Mutations in a Minibinder for an Anaphase-Promoting Complex Subunit 4 WD40 Protein

The target is the anaphase-promoting complex subunit 4 WD40 domain-containing protein from Prymnesiophyceae, possibly shown as a single domain.

Target sequence: MEAMAAGAILSEHKGRVMSLDFNGSGELMLSTGEDDRLCVYSCQSGQLQRAVQSPRYGVGIARFTHDPLSVICASRAGEAGGEGAHAIRYHSLHDNTYLRFFTGHTAPVLSLSVSPKDDVFASAAADETMRTWDLRVPGCLGVLRFPGSGRRPAVSFDPEGLVLAAGVGGNQVKLFDLRFASKGPFATFSVPGEPRDFASICFNFDGKLMLVGTAQGAAVSIDAFKGTELQTFRGHANKMGLPLEACFSADGAQVMSGSEDGKIWRWRTHDASLVAAQAGHRGPVTSVKCNPTRQLVASAGEEVCLWLPA

Starting binder sequence: MSEEVEKAFRKLKKKYAKKLAKALKEDDGFEIIEVERKIRRELKAKFPDVDLKAISFDLREFEQIAKEEE

Folding the sequences together gives this model.
Amino acid sequence: MEAMAAGAILSEHKGRVMSLDFNGSGELMLSTGEDDRLCVYSCQSGQLQRAVQSPRYGVGIARFTHDPLSVICASRAGEAGGEGAHAIRYHSLHDNTYLRFFTGHTAPVLSLSVSPKDDVFASAAADETMRTWDLRVPGCLGVLRFPGSGRRPAVSFDPEGLVLAAGVGGNQVKLFDLRFASKGPFATFSVPGEPRDFASICFNFDGKLMLVGTAQGAAVSIDAFKGTELQTFRGHANKMGLPLEACFSADGAQVMSGSEDGKIWRWRTHDASLVAAQAGHRGPVTSVKCNPTRQLVASAGEEVCLWLPA
Amino acid sequence: MSEEVEKAFRKLKKKYAKKLAKALKEDDGFEIIEVERKIRRELKAKFPDVDLKAISFDLREFEQIAKEEE
């Protein structure tokens, strides 16, 4: 999408929007907010279809599963004490019931990714662990520990669900084939420079590039086979140290990031040249997502903005 | 899965069996992933409506096919 313009502004939350996700078909979008509300929208109409409130457990990061009205959602404020305080909840929005609680994390969940291939998902949390889970069975499939850094981790499956990437330790990206997870990662890439808080990690559409968003400002692209840093996407200010997510456009031609100045920054993937810094939000924008099947971009700050071709 | 997809998948298993078996023996994680990715993309290209989630990639089967082709 070479040119884009704001098509809708959605003010369904009181407070900041915490996460955004599109489902696999691209027909639905979700948002979660500081108001402990989870909203689902039609991408066709741009209108709210469903909302639920979760004051008992709070609402953190949420992701669609493969069922259109089922999600996984991290707890932000669980019951006092124990493993359940940071559980990931498998939630049917159709009838507002919880199908399963995934317990094990001992600190807030900071990153979630659902396999596009099956019902496996991965989480990373402030407890310095990454965990893998299966929606169909109780308990955790695996735990990987990254103690000592204090840095924010991020996880993502590649577009085909064959590789799980983990940004950990502030300076490493590890690649896993979950069939061989007991042997550890099949690759570990060093990310040179000062340790970073990973706000996001994602692959481009063909799985050849990874993109890392950070709280320390610049987003970085990495060759998924060689592990070399290819481009640095900078220019946007982040004096607040916000975890600014970055994403690829659906065709992989652009990288996009939010910014503390309320703008959506866009660069060409190949050479990191600036395409635009587009105003659209009153305050900081931490989340940007590209629809997998539509020419539609969503960004979030105090509101959600939908961007369409100009 | 249709008979046509099953037949094409069987041909692809034979086509890549030696390569995948070698990658497994050498513990070459990138090559294991790349071979599977090629098979999935070739099936999708020939059958755009195929449900790749319903297709089982059994690594032992590839090793068995490679031995039979020696």

Nobody has measured binding here; every structure and every effect described below is the output of a structure prediction model.

Round 1. Does the Glu36Asp/Arg37Glu/Lys53Arg variant bind the target more tightly than the parent sequence, here the starting design? In the parent, helix 2 of the binder places Glu36 against target Leu162 and in a salt bridge with target Arg179. Its neighbor Arg37 forms salt bridges with target Asp158 and Glu160, and loop residue Lys53 rests on target Lys117.
Prediction: No, far less tightly. The model offers no trustworthy pose, so new contacts cannot be read. A likely reason is that Glu37 brings a negative charge to two target acids. The parent sequence stays the same.

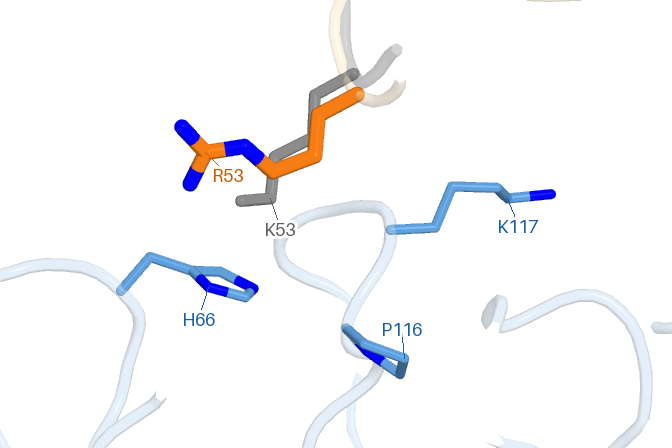
Close-up of Lys53Arg laid onto the earlier pose, with the old side chain gray, the new one orange, and target residues His66, Pro116 and Lys117 blue. In every panel, a dashed line is a polar contact in that particular model; the text counts only contacts that most of the models share.

Round 2. How would Phe30Asn/Arg40Glu change the binder's engagement with the target? Both residues are on helix 2. Phe30 packs among target Leu175, Phe186, Ala187, Phe189 and Phe225, while Arg40 lies against target Leu162 with the like-charged Lys117 close by.
Prediction: It weakens engagement severely, and no reliable pose remains. Small, polar Asn30 probably cannot replace an aromatic ring in such greasy surroundings. Glu40 would have removed a like-charge pairing, but its own effect is hidden by the joint change. Neither mutation is kept.

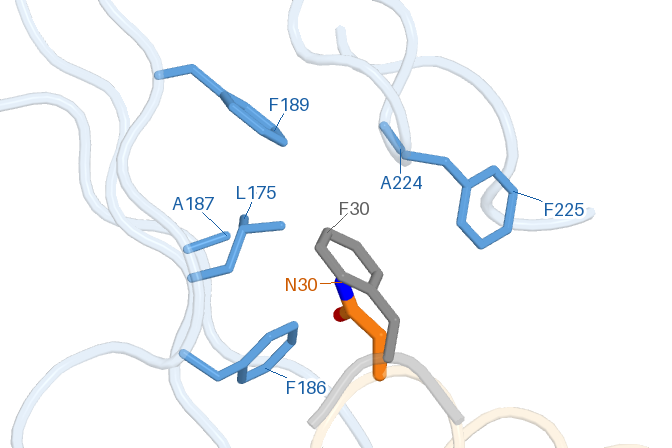
Close-up of Phe30Asn laid onto the earlier pose, with target residues Leu175, Phe186, Ala187, Phe189, Ala224 and Phe225.

Round 3. Report the expected binding outcome of Gly29Asp/Arg41Glu relative to the parent sequence. Gly29, on helix 2, only grazes target Phe186. Arg41, further along the same helix, forms a salt bridge with target Glu160, and its side chain hydrogen-bonds to the backbone of target Asp206.
Prediction: Likely impaired, and by a large margin. The model settles on no dependable placement. Glu41 would probably repel target Glu160, though Asp29 may contribute to the loss. The parent sequence is unchanged.

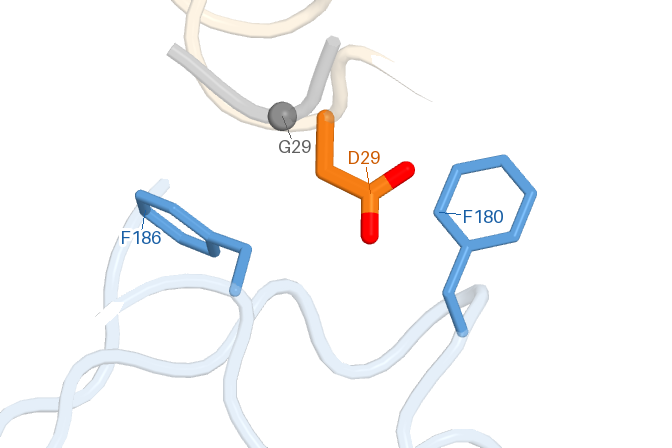
Close-up of Gly29Asp laid onto the earlier pose, with target residues Phe180 and Phe186.

Round 4. Weaker or stronger: the binder with Glu36Asp/Lys53Arg? The parent's Glu36 touches target Leu162 and pairs with target Arg179; Lys53 rests on target Lys117.
Prediction: Stronger, by a clear step. Asp36 keeps both of the old contacts, Arg53 reaches target His66 as well as Lys117, and the binder's unchanged Arg41 now also packs on target Asp206. The larger arginine side chain may cover more of the target, but the pair shares the credit. This is round 1 without Arg37Glu, so the comparison singles out Glu37 as the damaging change there. Asp36 and Arg53 are carried forward into the parent sequence.

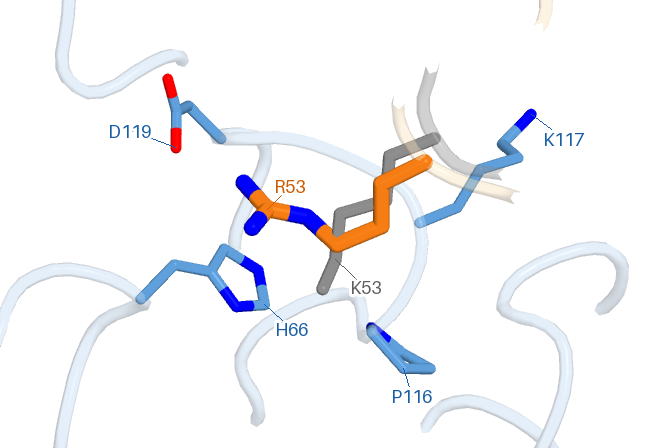
Close-up of Lys53Arg, with target residues His66, Pro116, Lys117 and Asp119.

Round 5. When comparing with the parent sequence, could you kindly tell me if the Leu24Phe/Ile32Val/Leu59Glu version has improved binding to the target? Leu24 on helix 1, Ile32 on helix 2 and Leu59 on helix 3 all pack on target Phe180; Leu59 also packs on target Arg179.
Prediction: No, binding has declined sharply, although a pose survives. Phe24 and Glu59 still meet Phe180, but Val32 makes only glancing contact with Asp177, Arg179 and Phe180. Glu59 loses Arg179, which the binder's Phe62 now covers along with Phe180, and Arg41 no longer packs on Asp206. Charged Glu59 is probably a poor partner for an aromatic ring, though the three changes cannot be separated. None is kept.

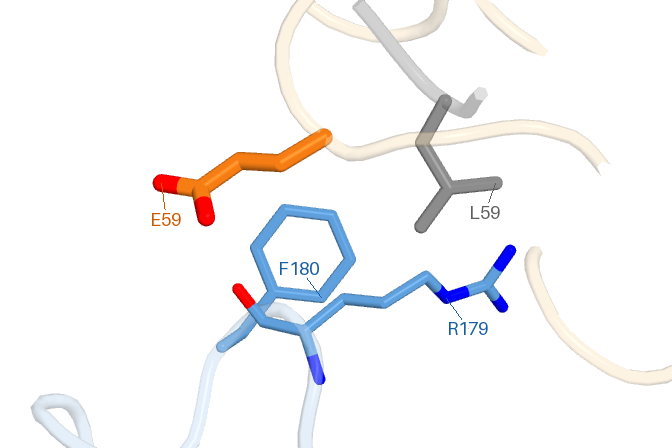
Close-up of Leu59Glu, with the old binder laid onto the new pose and target residues Arg179 and Phe180.

Round 6. Does the Arg53Gln/Phe57Glu variant bind the target more tightly than the parent sequence does? Both residues are in a loop. Arg53 packs on target His66 and Lys117; Phe57 has no steady target contact.
Prediction: No, far less tightly, with no pose worth interpreting. Gln53 is shorter than arginine and may cover less of the target, but Glu57 could equally be to blame. The parent sequence stands.

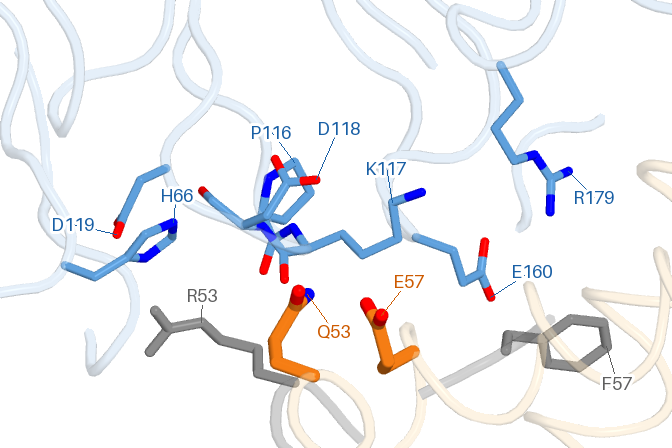
Close-up of Arg53Gln and Phe57Glu laid onto the earlier pose, with target residues including His66, Lys117, Glu160 and Arg179.

Round 7. How would Phe30Tyr/Glu34Gln/Asp36Met change the binder's engagement with the target? All three sit on helix 2. Phe30 fills the greasy patch described in round 2, Glu34 has no steady target contact, and Asp36 touches target Leu162 and pairs with target Arg179.
Prediction: It weakens engagement greatly, and the pose is lost. Met36 has no charge to offer Arg179, a plausible cause, but the added hydroxyl of Tyr30 cannot be ruled out. The parent sequence is retained.

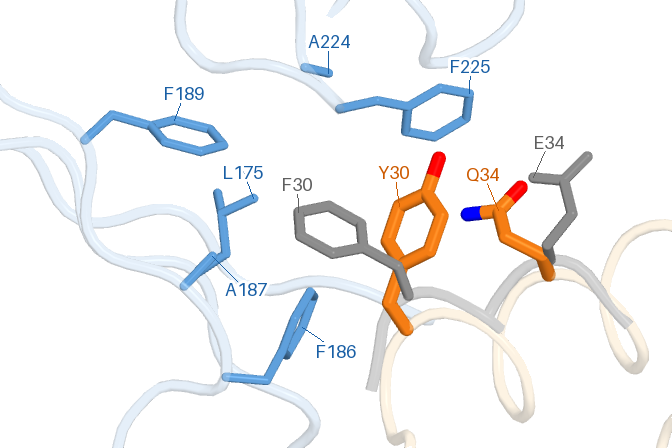
Close-up of Phe30Tyr and Glu34Gln laid onto the earlier pose, with target residues including Leu175, Phe186, Phe189 and Phe225.

Round 8. Report the expected binding outcome of Arg40Ile/Arg41Lys relative to the parent sequence. Arg40 packs on target Leu162 near the like-charged Lys117. Arg41 pairs with target Glu160, hydrogen-bonds to the backbone of target Asp206 and packs on that residue.
Prediction: Likely impaired, again heavily, with no believable pose. Lys41 keeps the positive charge but has fewer groups for hydrogen bonding, so it may not serve Glu160 and Asp206 together. Any relief from removing Arg40's charge is not enough to show. Both arginines stay.

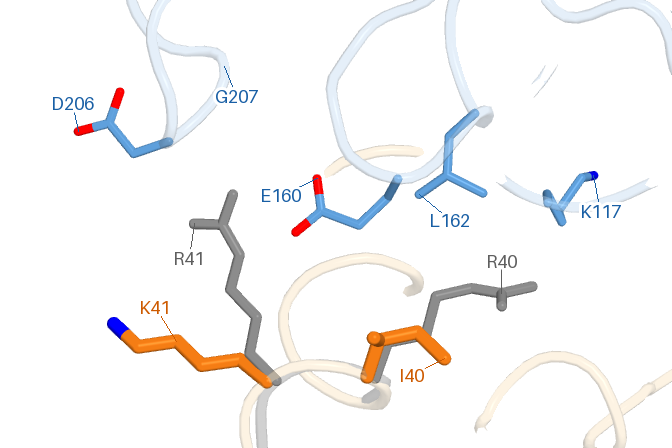
Close-up of Arg40Ile and Arg41Lys laid onto the earlier pose, with target residues Lys117, Glu160, Leu162, Asp206 and Gly207.

Round 9. Weaker or stronger: the binder with Arg41Phe/Arg53Ile? Arg41 holds target Glu160 and Asp206 as before, and Arg53 packs on target His66 and Lys117.
Prediction: Weaker, by a wide margin, and the model cannot place the binder with confidence. Phe41 has bulk but no charge to pair with Glu160, which probably matters; Ile53 may add to the harm. The parent sequence does not change.

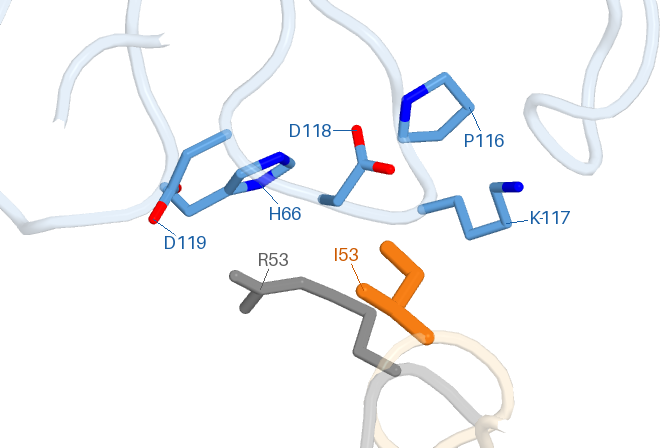
Close-up of Arg53Ile laid onto the earlier pose, with target residues His66, Pro116, Lys117, Asp118 and Asp119.

Round 10. When comparing with the parent sequence, could you kindly tell me if the Arg37Lys/Leu59Met version has improved binding to the target? Arg37 forms salt bridges with target Asp158 and Glu160, and Leu59 packs on target Arg179 and Phe180.
Prediction: No, binding has declined steeply. Lys37 still pairs with Asp158 and packs on Glu160 and Leu162, but its salt bridge to Glu160 is gone. Met59 keeps Phe180 and loses Arg179, while Arg41 stops packing on Asp206. The lost charge pairing is a likely factor, not a proven one. Neither mutation is adopted.

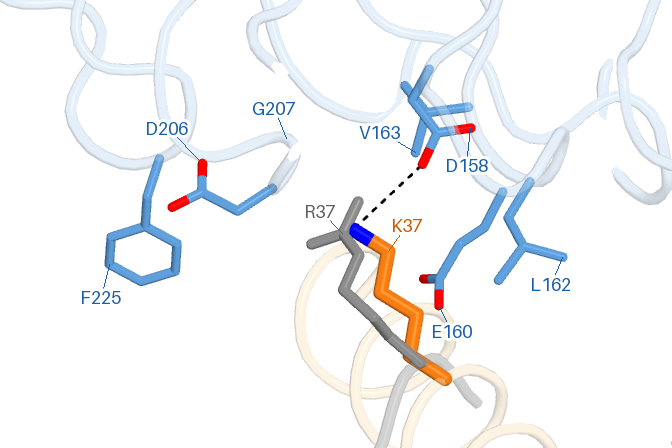
Close-up of Arg37Lys, with target residues including Asp158, Glu160, Leu162 and Asp206.

Round 11. Does the Arg10Glu/Arg60Lys/Glu69Gln variant bind the target more tightly than the parent sequence does? Arg10 is on helix 1, and Arg60 and Glu69 are on helix 3. None has a steady target contact.
Prediction: Yes, more tightly, by a clear step. The new residues do not touch the target steadily either, so the contacts leave the gain unexplained, and no single mutation can claim it. All three join the parent sequence.

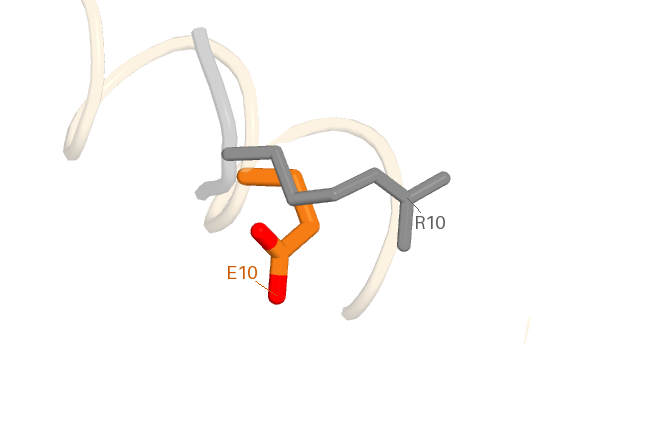
Close-up of Arg10Glu, where no target residue is close enough to be drawn.

Round 12. How would Arg40Phe/Arg41Gly/Arg53Leu change the binder's engagement with the target? In the updated parent, Arg40 packs on target Lys117, Glu160 and Leu162, and Arg53 on target His66, Pro116 and Lys117. Arg41 keeps its links to target Glu160 and Asp206.
Prediction: It weakens engagement drastically, leaving no usable pose. Gly41 has no side chain with which to pair with Glu160, a probable contributor among three simultaneous losses of arginine. The parent sequence holds.

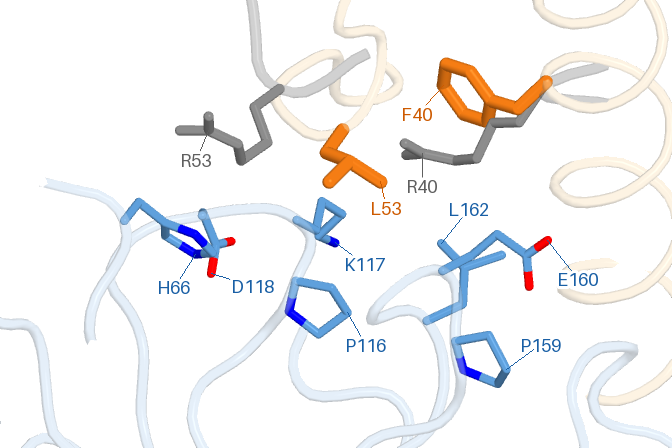
Close-up of Arg53Leu and Arg40Phe laid onto the earlier pose, with target residues including His66, Pro116, Lys117, Glu160 and Leu162.

Round 13. Report the expected binding outcome of Asp36Gln/Arg40Leu/Arg53Lys relative to the parent sequence. Asp36 touches target Leu162 and pairs with target Arg179; Arg40 and Arg53 make the contacts given in round 12.
Prediction: Likely impaired, once more by a large margin, though the pose can be read. Gln36 keeps Leu162 but has only a hydrogen bond to Arg179. Leu40 retains Glu160 alone, and Lys53 loses His66. Arg37 no longer packs on Glu160, and a new hydrogen bond from the backbone of the binder's Ile55 to target Lys117 does not make up the difference. Swapping a salt bridge for an uncharged contact may be part of the cost. The parent sequence remains.

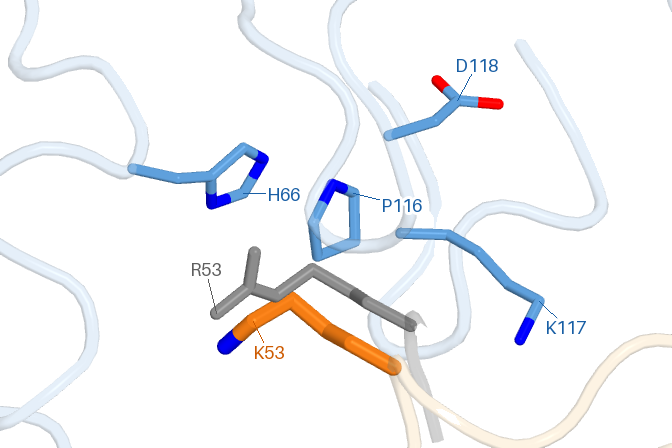
Close-up of Arg53Lys, with target residues His66, Pro116, Lys117 and Asp118.

Round 14. Weaker or stronger: the binder with Ser56Asp/Phe57Val? Both are loop residues without steady target contacts.
Prediction: Neither; the two are about level. Asp56 still touches nothing steadily, while the backbone of Val57 gains a hydrogen bond to target Arg179. That extra bond brings no visible benefit, and the contacts do not say why. The mutations are not carried forward.

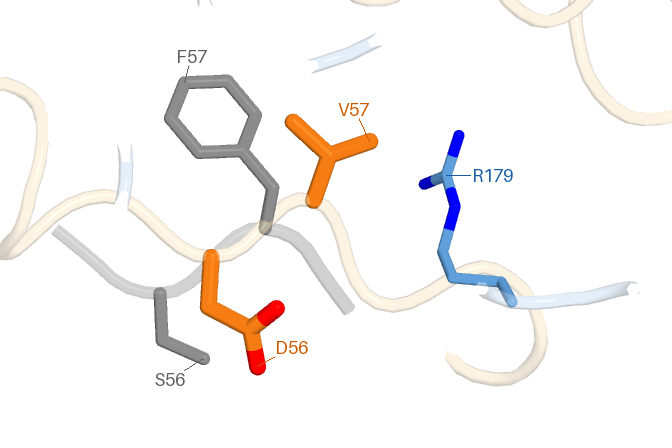
Close-up of Phe57Val and Ser56Asp, with target residue Arg179.

The best design overall is therefore the parent sequence from round 11: the starting binder with Arg10Glu, Glu36Asp, Lys53Arg, Arg60Lys and Glu69Gln. It is predicted to bind far better than the start.

Final binder sequence: MSEEVEKAFEKLKKKYAKKLAKALKEDDGFEIIEVDRKIRRELKAKFPDVDLRAISFDLKEFEQIAKEQE

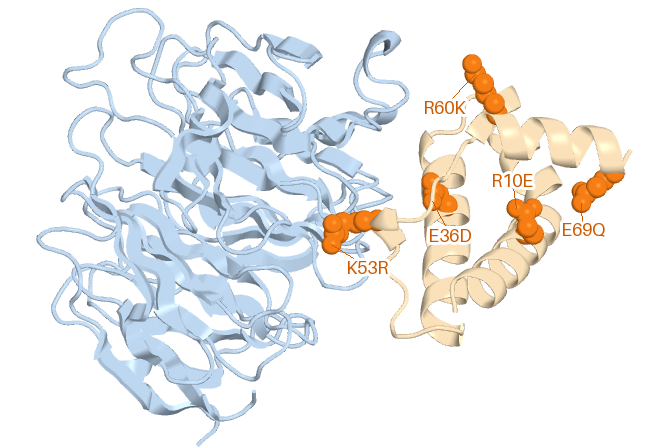
The whole final complex, with the target pale blue, the binder pale orange, and the side chains that differ from the start shown as orange spheres.

What does this target want from a binder? The predictions favor a helix 2 that combines one greasy anchor with well-placed charges. Position 30 favors phenylalanine among target Leu175, Phe186, Ala187, Phe189 and Phe225; asparagine and tyrosine both appear in failed combinations. Position 36 favors an acid facing Arg179, and methionine or glutamine there accompanies large losses. Position 37 needs a positive charge facing Asp158 and Glu160. Glutamate there is the one clearly isolated mistake, and lysine also fares badly, but alongside Leu59Met.

Position 41 favors arginine for Glu160 and Asp206; glutamate, lysine, phenylalanine and glycine all fail in company. Arginine also looks best at 40, despite nearby Lys117, and at 53, where every shorter replacement tried belongs to a losing set. Position 59 favors leucine, since glutamate and methionine both lose contact with Arg179. Asp27, paired with target Lys183, and Ile33, packed against Leu162, Val163, Asp177 and Phe186, were never varied, so keeping them is the cautious choice.

The main things to avoid are acids facing Asp158 and Glu160, and polar replacements in the greasy patch. Changes away from the interface also deserve a trial, as round 11 shows, even when contacts cannot explain their effect. Because most mutations were tested together, most of these preferences remain provisional.